The target is shikimate kinase from Helicobacter pylori.

Target sequence: MQHLVLIGFMGSGKSSLAQELGLALKLEVLDTDMIISERVGLSVREIFEELGEDNFRMFEKNLIDELKTLKTPHVISTGGGIVMHENLKGLGTTFYLKMDFETLIKRLNQKEREKRPLLNNLTQAKELFEKRQALYEKNASFIIDARGGLNNSLKQVLQFIA

Starting binder: SSDEALQEMFALIDEVDASEDDSEENKERLKERGRRLIPRLSPENMEKVRKKLREAPRRRKERGGTREDPLREARFEVYDLFFKEIAKLQ

Folding the sequences together gives this model.
């Protein structure tokens, strides 16, 4: 069995699904953002701010290659930008947790919502979403309809690997 | 001692940053030195090393290096190994 690799936007439920898959399949679970954050000693946001996105992407690229050397199958939850790396190919069976933009936006923290900055961020967020969606679909072995919640997503993955 | 290992690690990080040798042999030599030094560090000194490691990639960016610089990639591979080795011990 190859690694089970979860891809998709932040807010699509990747981390929660990874935990449930690990329990159901008795597989160890890894989270690429958590591994990088723990190694560097900064949150992902702090890494972007202090070291820059380019350096974060180098950590990601190297981690993908490292994870390919693991000798047992794992469930791997990934960051939203993991699909930018050509070396993602061959890491494992990829599951894209697909969710529409409107549903993802509804998951925004209400404390962070402001009329003007939110409108500007929404335009950029929608452009990013559309660009990334094509990359997720290109890199997906299977597409999961994540709109139905965690248990529905879990059932879909288990049906595909059966 | 842990303080001696700390000073050797600072010097090693400076050596990596200054290196113009991106051969696999040199990268492995530098990585192996880090593997031997890092276990000798106290938890406090590991954090000082991590802080210095974070500054090395930032300093190169501030000097205007390019994303296609093979020396940058080779140096980063070594820094990344040092981060990994520290994390294993915490």
């Amino acid at each position: 069995m190859q690694h089970l690799v979860l891809i998709g936007f932040m807010g699509s439920g990747k981390s929660s699904l990874a935990q449930e898959l690990g329990l159901a399949l008795k597989l160890e679970v890894l989270d690429t953002d958590m591994i990088i954050s723990e190694r560097v000693g900064l949150s992902v946001r702090e890494i972007f701010e202090e070291l820059g996105e380019d350096n974060f992407r180098m950590f990601e690229k190297n981690l993908i290659d490292e994870l390919k050397t693991l000798k047992t199958p794992h469930v791997i939850s990934t960051g939203g930008g993991i699909v930018m790396h050509e070396n993602l190919k061959g890491l494992g069976t990829t599951f894209y947790l697909k969710m529409d933009f409107e549903t993802l936006i509804k998951r925004l923290n209400q404390k962070e919502r402001e009329k003007r900055p939110l409108l500007n961020n929404l335009t950029q967020a929608k452009e990013l979403f559309e660009k990334r969606q094509a990359l997720y679909e290109k890199n997906a072995s299977f597409i999961i309809d994540a709109r139905g919640g965690l248990n529905n997503s879990l059932k879909q993955v288990l049906q595909f690997i059966a | 001692s842990s303080d001696e290992a700390l000073q050797e690690m600072f010097a090693l990080i400076d050596e990596v940053d200054a290196s113009e040798d991106d051969s696999e042999e040199n990268k492995e030599r530098l990585k192996e030195r880090g593997r031997r030094l890092i276990p000798r560090l106290s938890p406090e000194n590991m954090e000082k090393v991590r802080k210095k490691l974070r500054e090395a990639p930032r300093r190169r960016k501030e000097r205007g290096g390019t994303r296609e610089d093979p020396l940058r990639e080779a140096r980063f591979e070594v820094y990344d190994l040092f981060f990994k080795e520290i994390a294993k011990l915490q």

Every structure and outcome here comes from a computed prediction, with nothing measured.

## Candidate 1: position 72

Q: What does R to T at position 72, in the binder's helix 4, do?

A: The candidate ranks higher and becomes the baseline. The arginine's hydrogen bond to target N55 goes, and threonine only grazes target M58. Binder F76 also leaves N55, while binder R67 gains a salt bridge to target D54. The benefit may therefore come from how the neighbours settle.

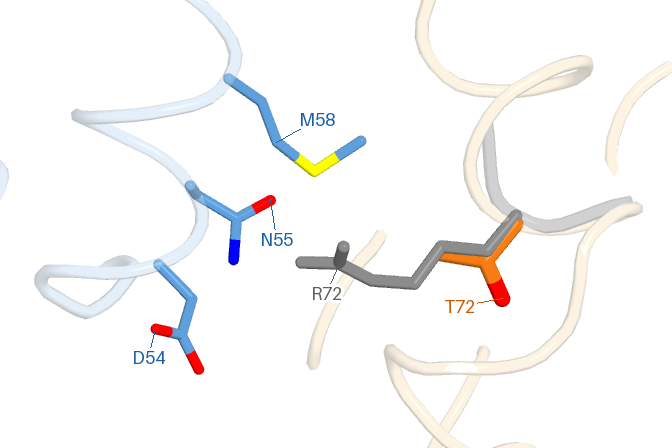
R to T at position 72, with the old side chain gray, the new one orange, and target D54, N55 and M58 blue. These views use one predicted model apiece and draw its polar contacts as dashes; the discussion ignores those that don't recur across predictions.

## Candidate 2: position 80

Q: How does D to L at position 80, in helix 4, fare?

A: It ranks far lower. Aspartate rests against target F59 and hydrogen-bonds to target N62. Leucine's side chain cannot make that bond, which may matter, but the prediction finds no reliable placement for this binder.

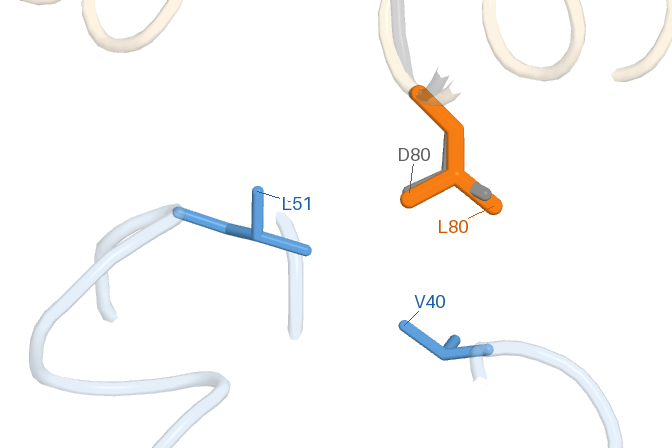
D to L at position 80, with the old binder overlaid on the new pose, near target V40 and L51.

## Candidate 3: position 50

Q: What about R to I at position 50, in helix 3?

A: This also ranks far lower. Arginine hydrogen-bonds to the backbone of target E38 and lies against target V40. With isoleucine the docking is uncertain, so a need for length or positive charge here is only an inference.

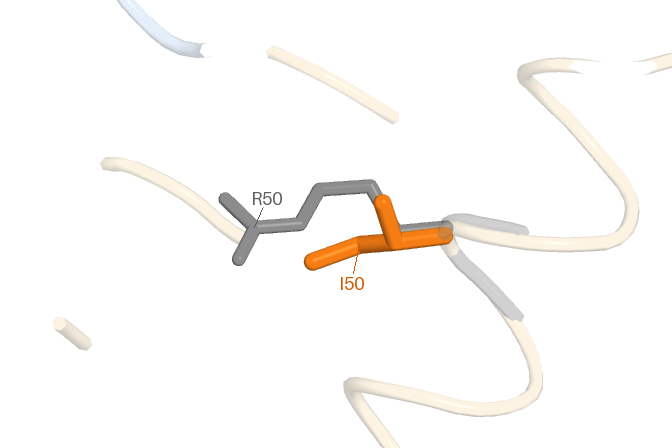
R to I at position 50, with the old binder overlaid on the new pose and no target residue near enough to draw.

## Candidate 4: position 73

Q: What follows from E to R at position 73, in helix 4?

A: The design ranks lower. Glutamate touches target M58 and forms a salt bridge with target K61, whereas arginine puts a positive charge beside that lysine. Repulsion plausibly outweighs the new packing of binder R54 and P57 against target L51.

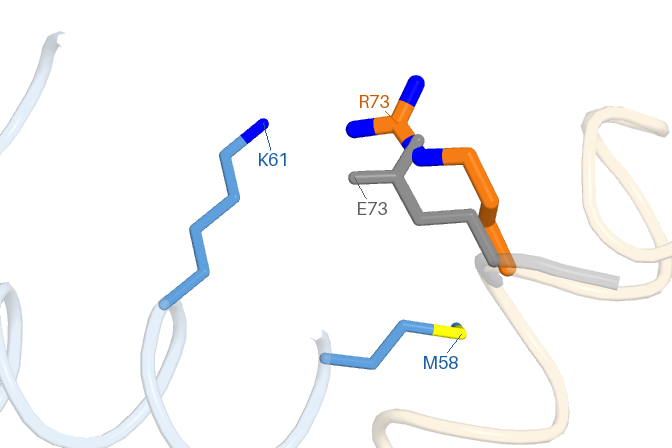
E to R at position 73, beside target M58 and K61.

## Candidate 5: position 67

Q: Where does R to M at position 67, in a binder loop, land?

A: It ranks higher, joining T72 in the baseline. Methionine gives up the salt bridge to target D54 but still lies against that residue and also reaches target M58. Binder P57 gains contact with target L51. The added nonpolar contact seems worth more than the charge pair.

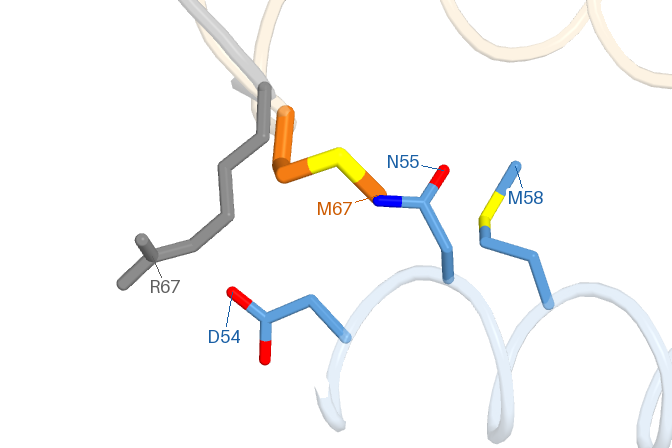
R to M at position 67, with target D54, N55 and M58.

## Candidate 6: position 76

Q: What happens with F to N at position 76, in helix 4?

A: The candidate ranks far lower. The ring spans target M58, F59 and N62, while asparagine keeps only M58. Other contacts go too, including binder M67's with M58 and binder R50's bond to target E38. A small polar group probably covers this largely greasy patch poorly.

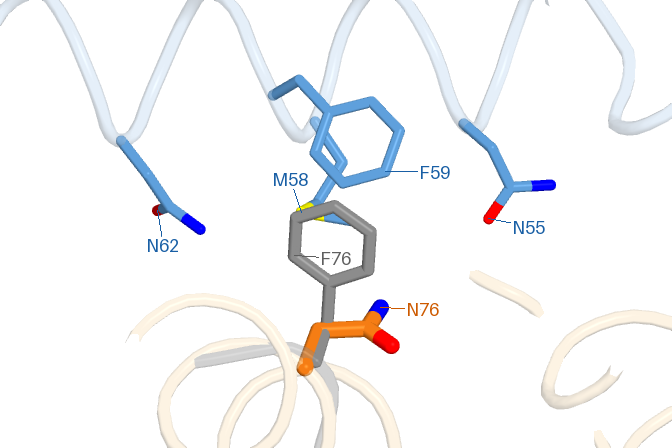
F to N at position 76, facing target N55, M58, F59 and N62.

## Candidate 7: position 80

Q: How does D to V at position 80 compare with the baseline?

A: It ranks far lower, and no dependable complex emerges. Valine lacks the group that aspartate uses to bond to target N62, and its branching near the backbone suits helices poorly. Either could contribute.

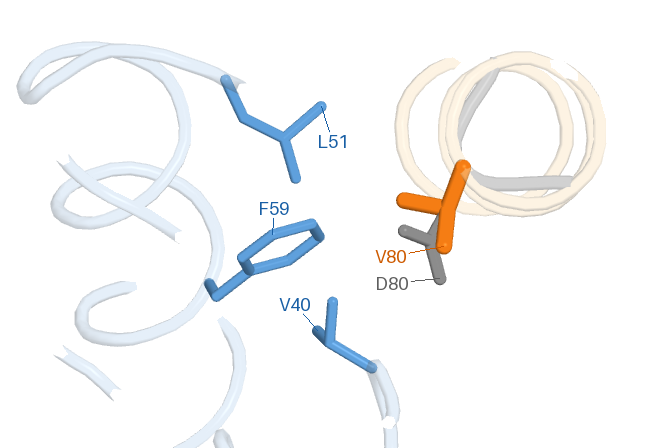
D to V at position 80, with the old binder overlaid on the new pose, near target V40, L51 and F59.

## Candidate 8: position 80

Q: And D to T at position 80?

A: Again the design ranks far lower, with its placement unresolved. Threonine carries a hydroxyl, but polarity alone apparently cannot replace aspartate's fit against target F59 and N62.

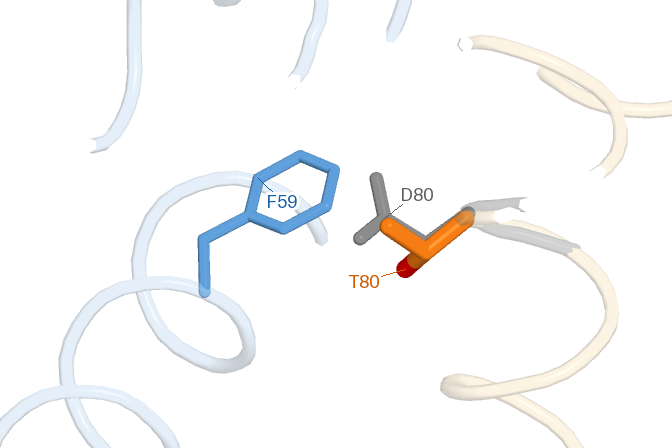
D to T at position 80, with the old binder overlaid on the new pose, near target F59.

## Candidate 9: position 84

Q: What is the effect of K to W at position 84, in helix 4?

A: The result ranks far lower. Lysine lies along target R39 and E66, pairing with E66's charge, while tryptophan retains only R39. Binder R50, R54 and F76 also lose contacts, suggesting that the bulky ring disturbs the wider fit.

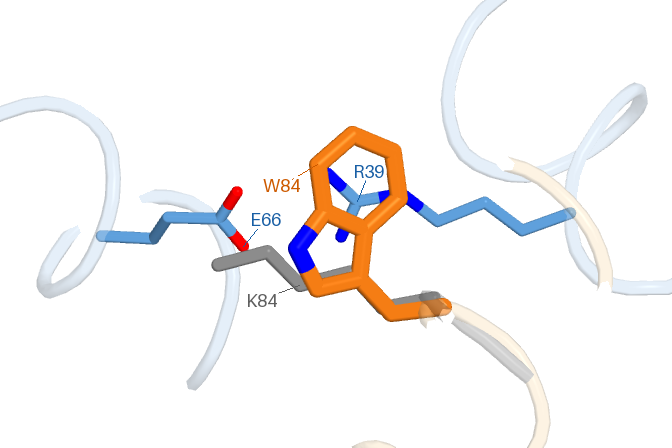
K to W at position 84, beside target R39 and E66.

## Candidate 10: positions 54, 57, 76 and 77

Q: What if helix 3 takes R to M at position 54 and P to N at position 57, while helix 4 takes F to T at position 76 and E to Q at position 77?

A: Together they rank far lower. Binder M54 keeps target L51 but loses arginine's hold on target V40 and L42, and binder T76 loses target F59 and N62. Binder N57 trades L51 for F59 and a backbone hydrogen bond to target N55, while binder Q77 stays peripheral. Lost packing is a likely cause, though no edit is isolated.

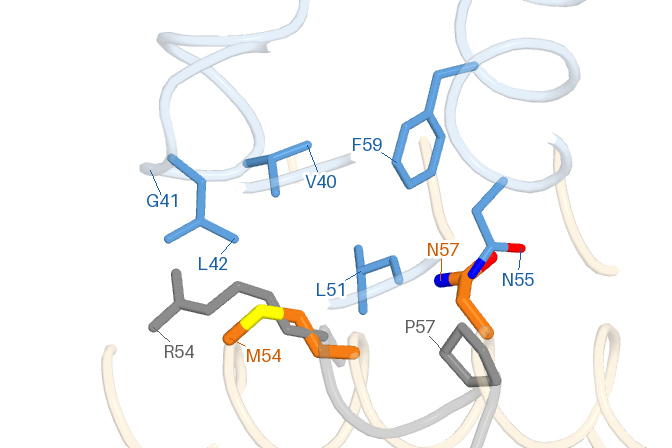
R to M at position 54 and P to N at position 57, with target V40, L42, L51, N55 and F59.

## Candidate 11: positions 57, 61, 72 and 80

Q: What comes of P to L at position 57 and K to N at position 61, in helix 3, plus T to F at position 72 and D to F at position 80, in helix 4?

A: The combination ranks higher, and all four edits enter the baseline. Binder F80 gives up aspartate's hydrogen bond but spreads across target F59, N62, L63 and E66. Binder L57 keeps proline's contacts with target L51 and N55, adding F59 and a backbone hydrogen bond to N55. Binder N61 newly meets L51, while position 72 has no stable partner before or after.

Fuller coverage around target F59 may explain the gain, but the credit belongs to the set. Unlike the leucine, valine and threonine tried at position 80, phenylalanine arrives with other edits.

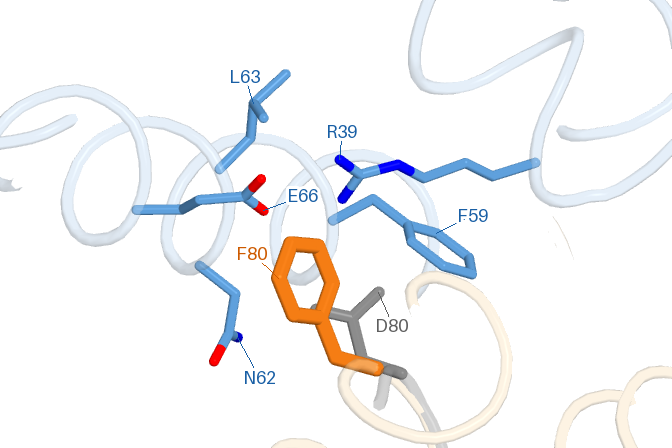
D to F at position 80, among target R39, F59, N62, L63 and E66.

## Candidate 12: position 57

Q: How does L to H at position 57 turn out?

A: It ranks lower. Histidine keeps the same contacts with target L51, N55 and F59, so these alone do not explain the drop. Its polar ring may suit the patch less well, and binder R50, R58 and M67 lose interactions, although binder F76 and F80 gain some.

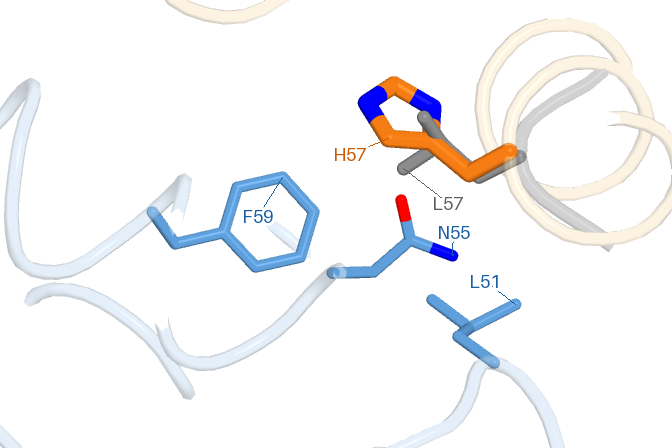
L to H at position 57, against target L51, N55 and F59.

## Candidate 13: positions 60, 76, 80 and 84

Q: What results from R to Q at position 60, in helix 3, with F to N at position 76, F to P at position 80 and K to Q at position 84?

A: This set ranks lower. Binder N76 leaves target F59, binder P80 leaves target L63 and E66, and binder Q84 cannot form the salt bridge to E66. New hydrogen bonds, from binder Q60 to target N55 and from N76's backbone to target N62, apparently do not compensate. Proline may also strain helix 4.

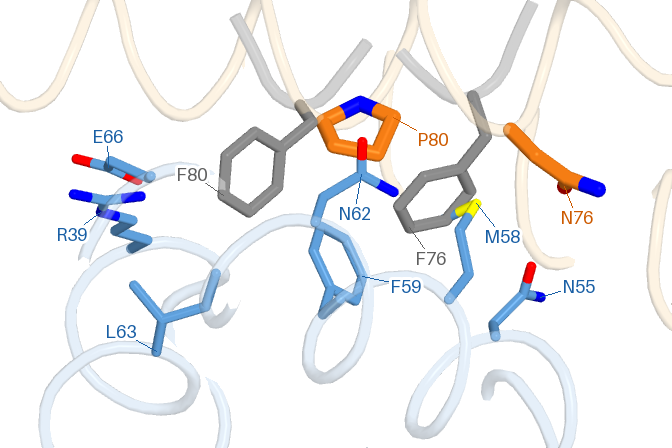
F to P at position 80 and F to N at position 76, with target M58, F59, N62, L63 and E66.

## Candidate 14: positions 67, 76, 80 and 84

Q: What about M to L at position 67, F to N at position 76, F to I at position 80 and K to Q at position 84?

A: The candidate ranks lower. Binder L67 loses target R57 but adds a backbone hydrogen bond to target D54. Binder N76 exchanges target F59 and N62 for a bond to target N55. Binder I80 misses target L63 and E66, and binder Q84 touches E66 without a charge pair. Removing both rings plausibly costs coverage, though the effects cannot be separated.

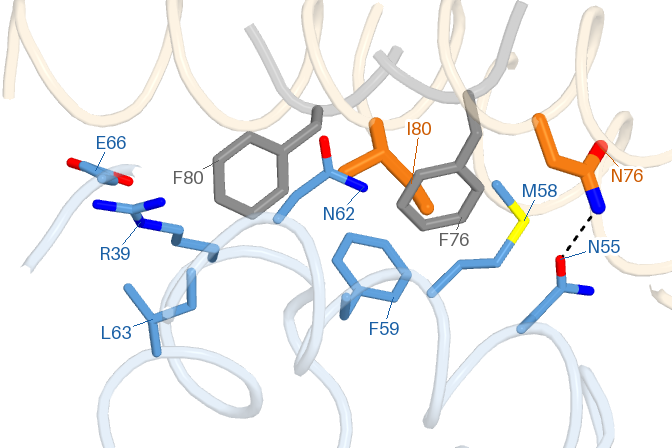
F to I at position 80 and F to N at position 76, with target N55, M58, F59, N62, L63 and E66.

## Candidate 15: positions 54, 67, 76 and 77

Q: Where do R to K at position 54, M to R at position 67, F to M at position 76 and E to Y at position 77 leave the design?

A: It ranks lower. Binder K54 preserves arginine's contacts, and binder Y77, like the glutamate, only skims target N62. Binder M76 shifts from N62 to target N55, while binder R67 loses target R57 and M58 and hardly reaches target D54. Undoing candidate 5's edit is a reasonable suspect, but the others may contribute.

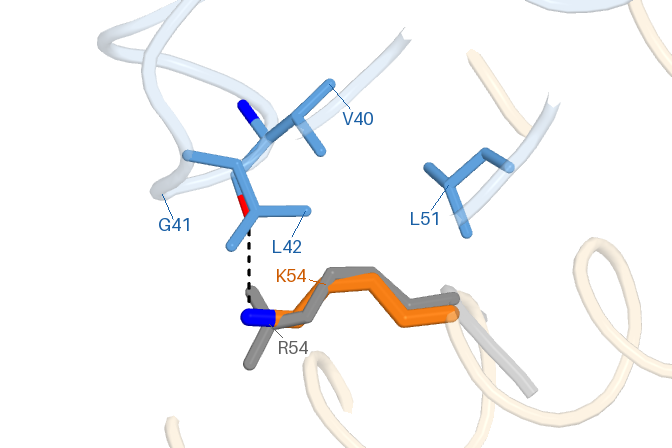
R to K at position 54, near target V40, G41, L42 and L51.

## Candidate 16: positions 50, 61, 73 and 76

Q: How do R to K at position 50, N to H at position 61, E to R at position 73 and F to S at position 76 fare together?

A: They rank about level with the baseline, which stays. Binder K50 loses the bonds to the backbone of target E38 and R39, binder R73 loses the salt bridge to target K61, and binder S76 keeps only target M58. Meanwhile binder H61 adds target G52, and binder F72 reaches target D54. Such gains may offset the losses, but the contacts do not fully explain the tie.

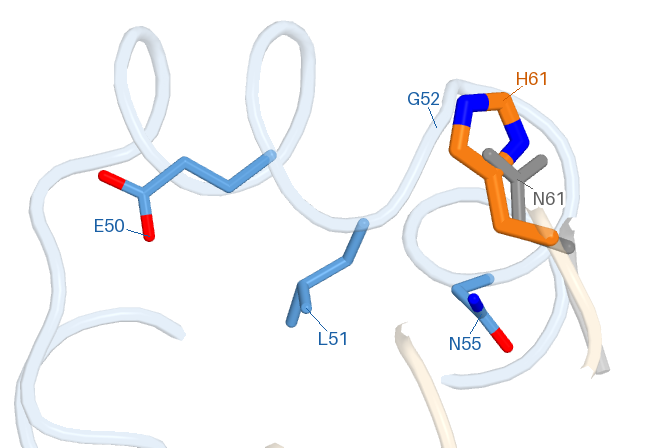
N to H at position 61, with target E50, L51, G52 and N55.

## Candidate 17: position 58

Q: What does R to N at position 58, in helix 3, do?

A: The ranking is essentially unchanged, and the edit is not kept. Asparagine drops the salt bridge to target E50 and only brushes that residue and target L51. This charge pair appears dispensable.

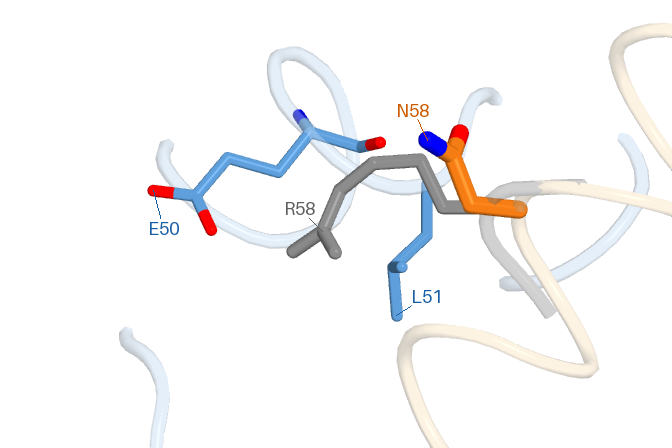
R to N at position 58, beside target E50 and L51.

## Candidate 18: position 50

Q: What happens with R to K at position 50 on its own?

A: It ranks about the same, so the baseline keeps arginine. Lysine makes only glancing contact with target E38 through G41, and binder K84 loses its salt bridge as binder R60 gains one to target D54. Given isoleucine's result on an earlier baseline, a long, positive side chain may matter more here than specific hydrogen bonds.

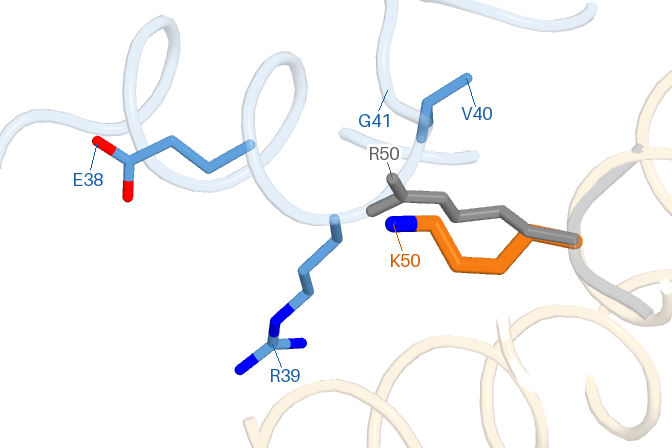
R to K at position 50, near target E38, R39, V40 and G41.

## The resulting design

Candidate 11 is the best overall, ranking far higher than the start with a confidently predicted interface. It carries L57, N61, M67, F72 and F80, with F72 replacing the earlier threonine.

Final binder: SSDEALQEMFALIDEVDASEDDSEENKERLKERGRRLIPRLSPENMEKVRKKLREALRRRNERGGTMEDPLFEARFEVYFLFFKEIAKLQ

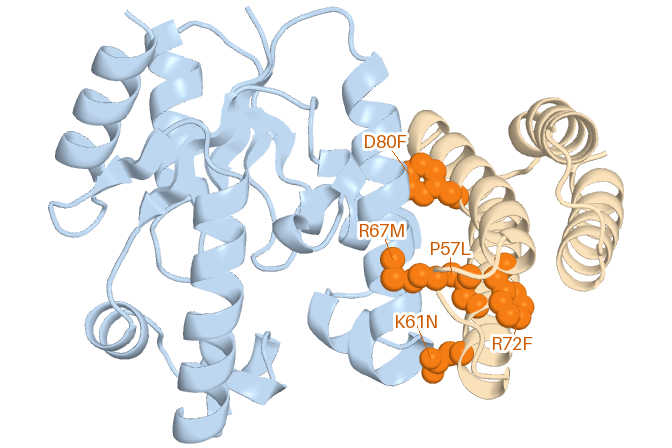
The whole final complex, with the target pale blue, the binder pale orange and side chains that differ from the start as orange spheres.

## What this target wants

The predictions favor broad nonpolar coverage of the target's L51, M58, F59 and L63. On the binder, that means leucine at 57, methionine at 67 and phenylalanine at 76 and 80, although F80 is supported only as part of a combination. Binder F83 and A87, never varied, extend the interface over target R39.

Around this core, they favor long, positive binder side chains at 50 and 54, facing the target backbone near V40. They also prefer glutamate at 73, opposite target K61, and lysine at 84, beside target R39 and E66. Binder position 58 can do without its salt bridge.

The edits to avoid, at least singly, are isoleucine at 50, histidine at 57, arginine at 73, asparagine at 76, tryptophan at 84, and leucine, valine or threonine at 80. Arginine also ranks below methionine at 67 and threonine at 72. Context can shift these preferences, since one combination tolerates both arginine at 73 and serine at 76.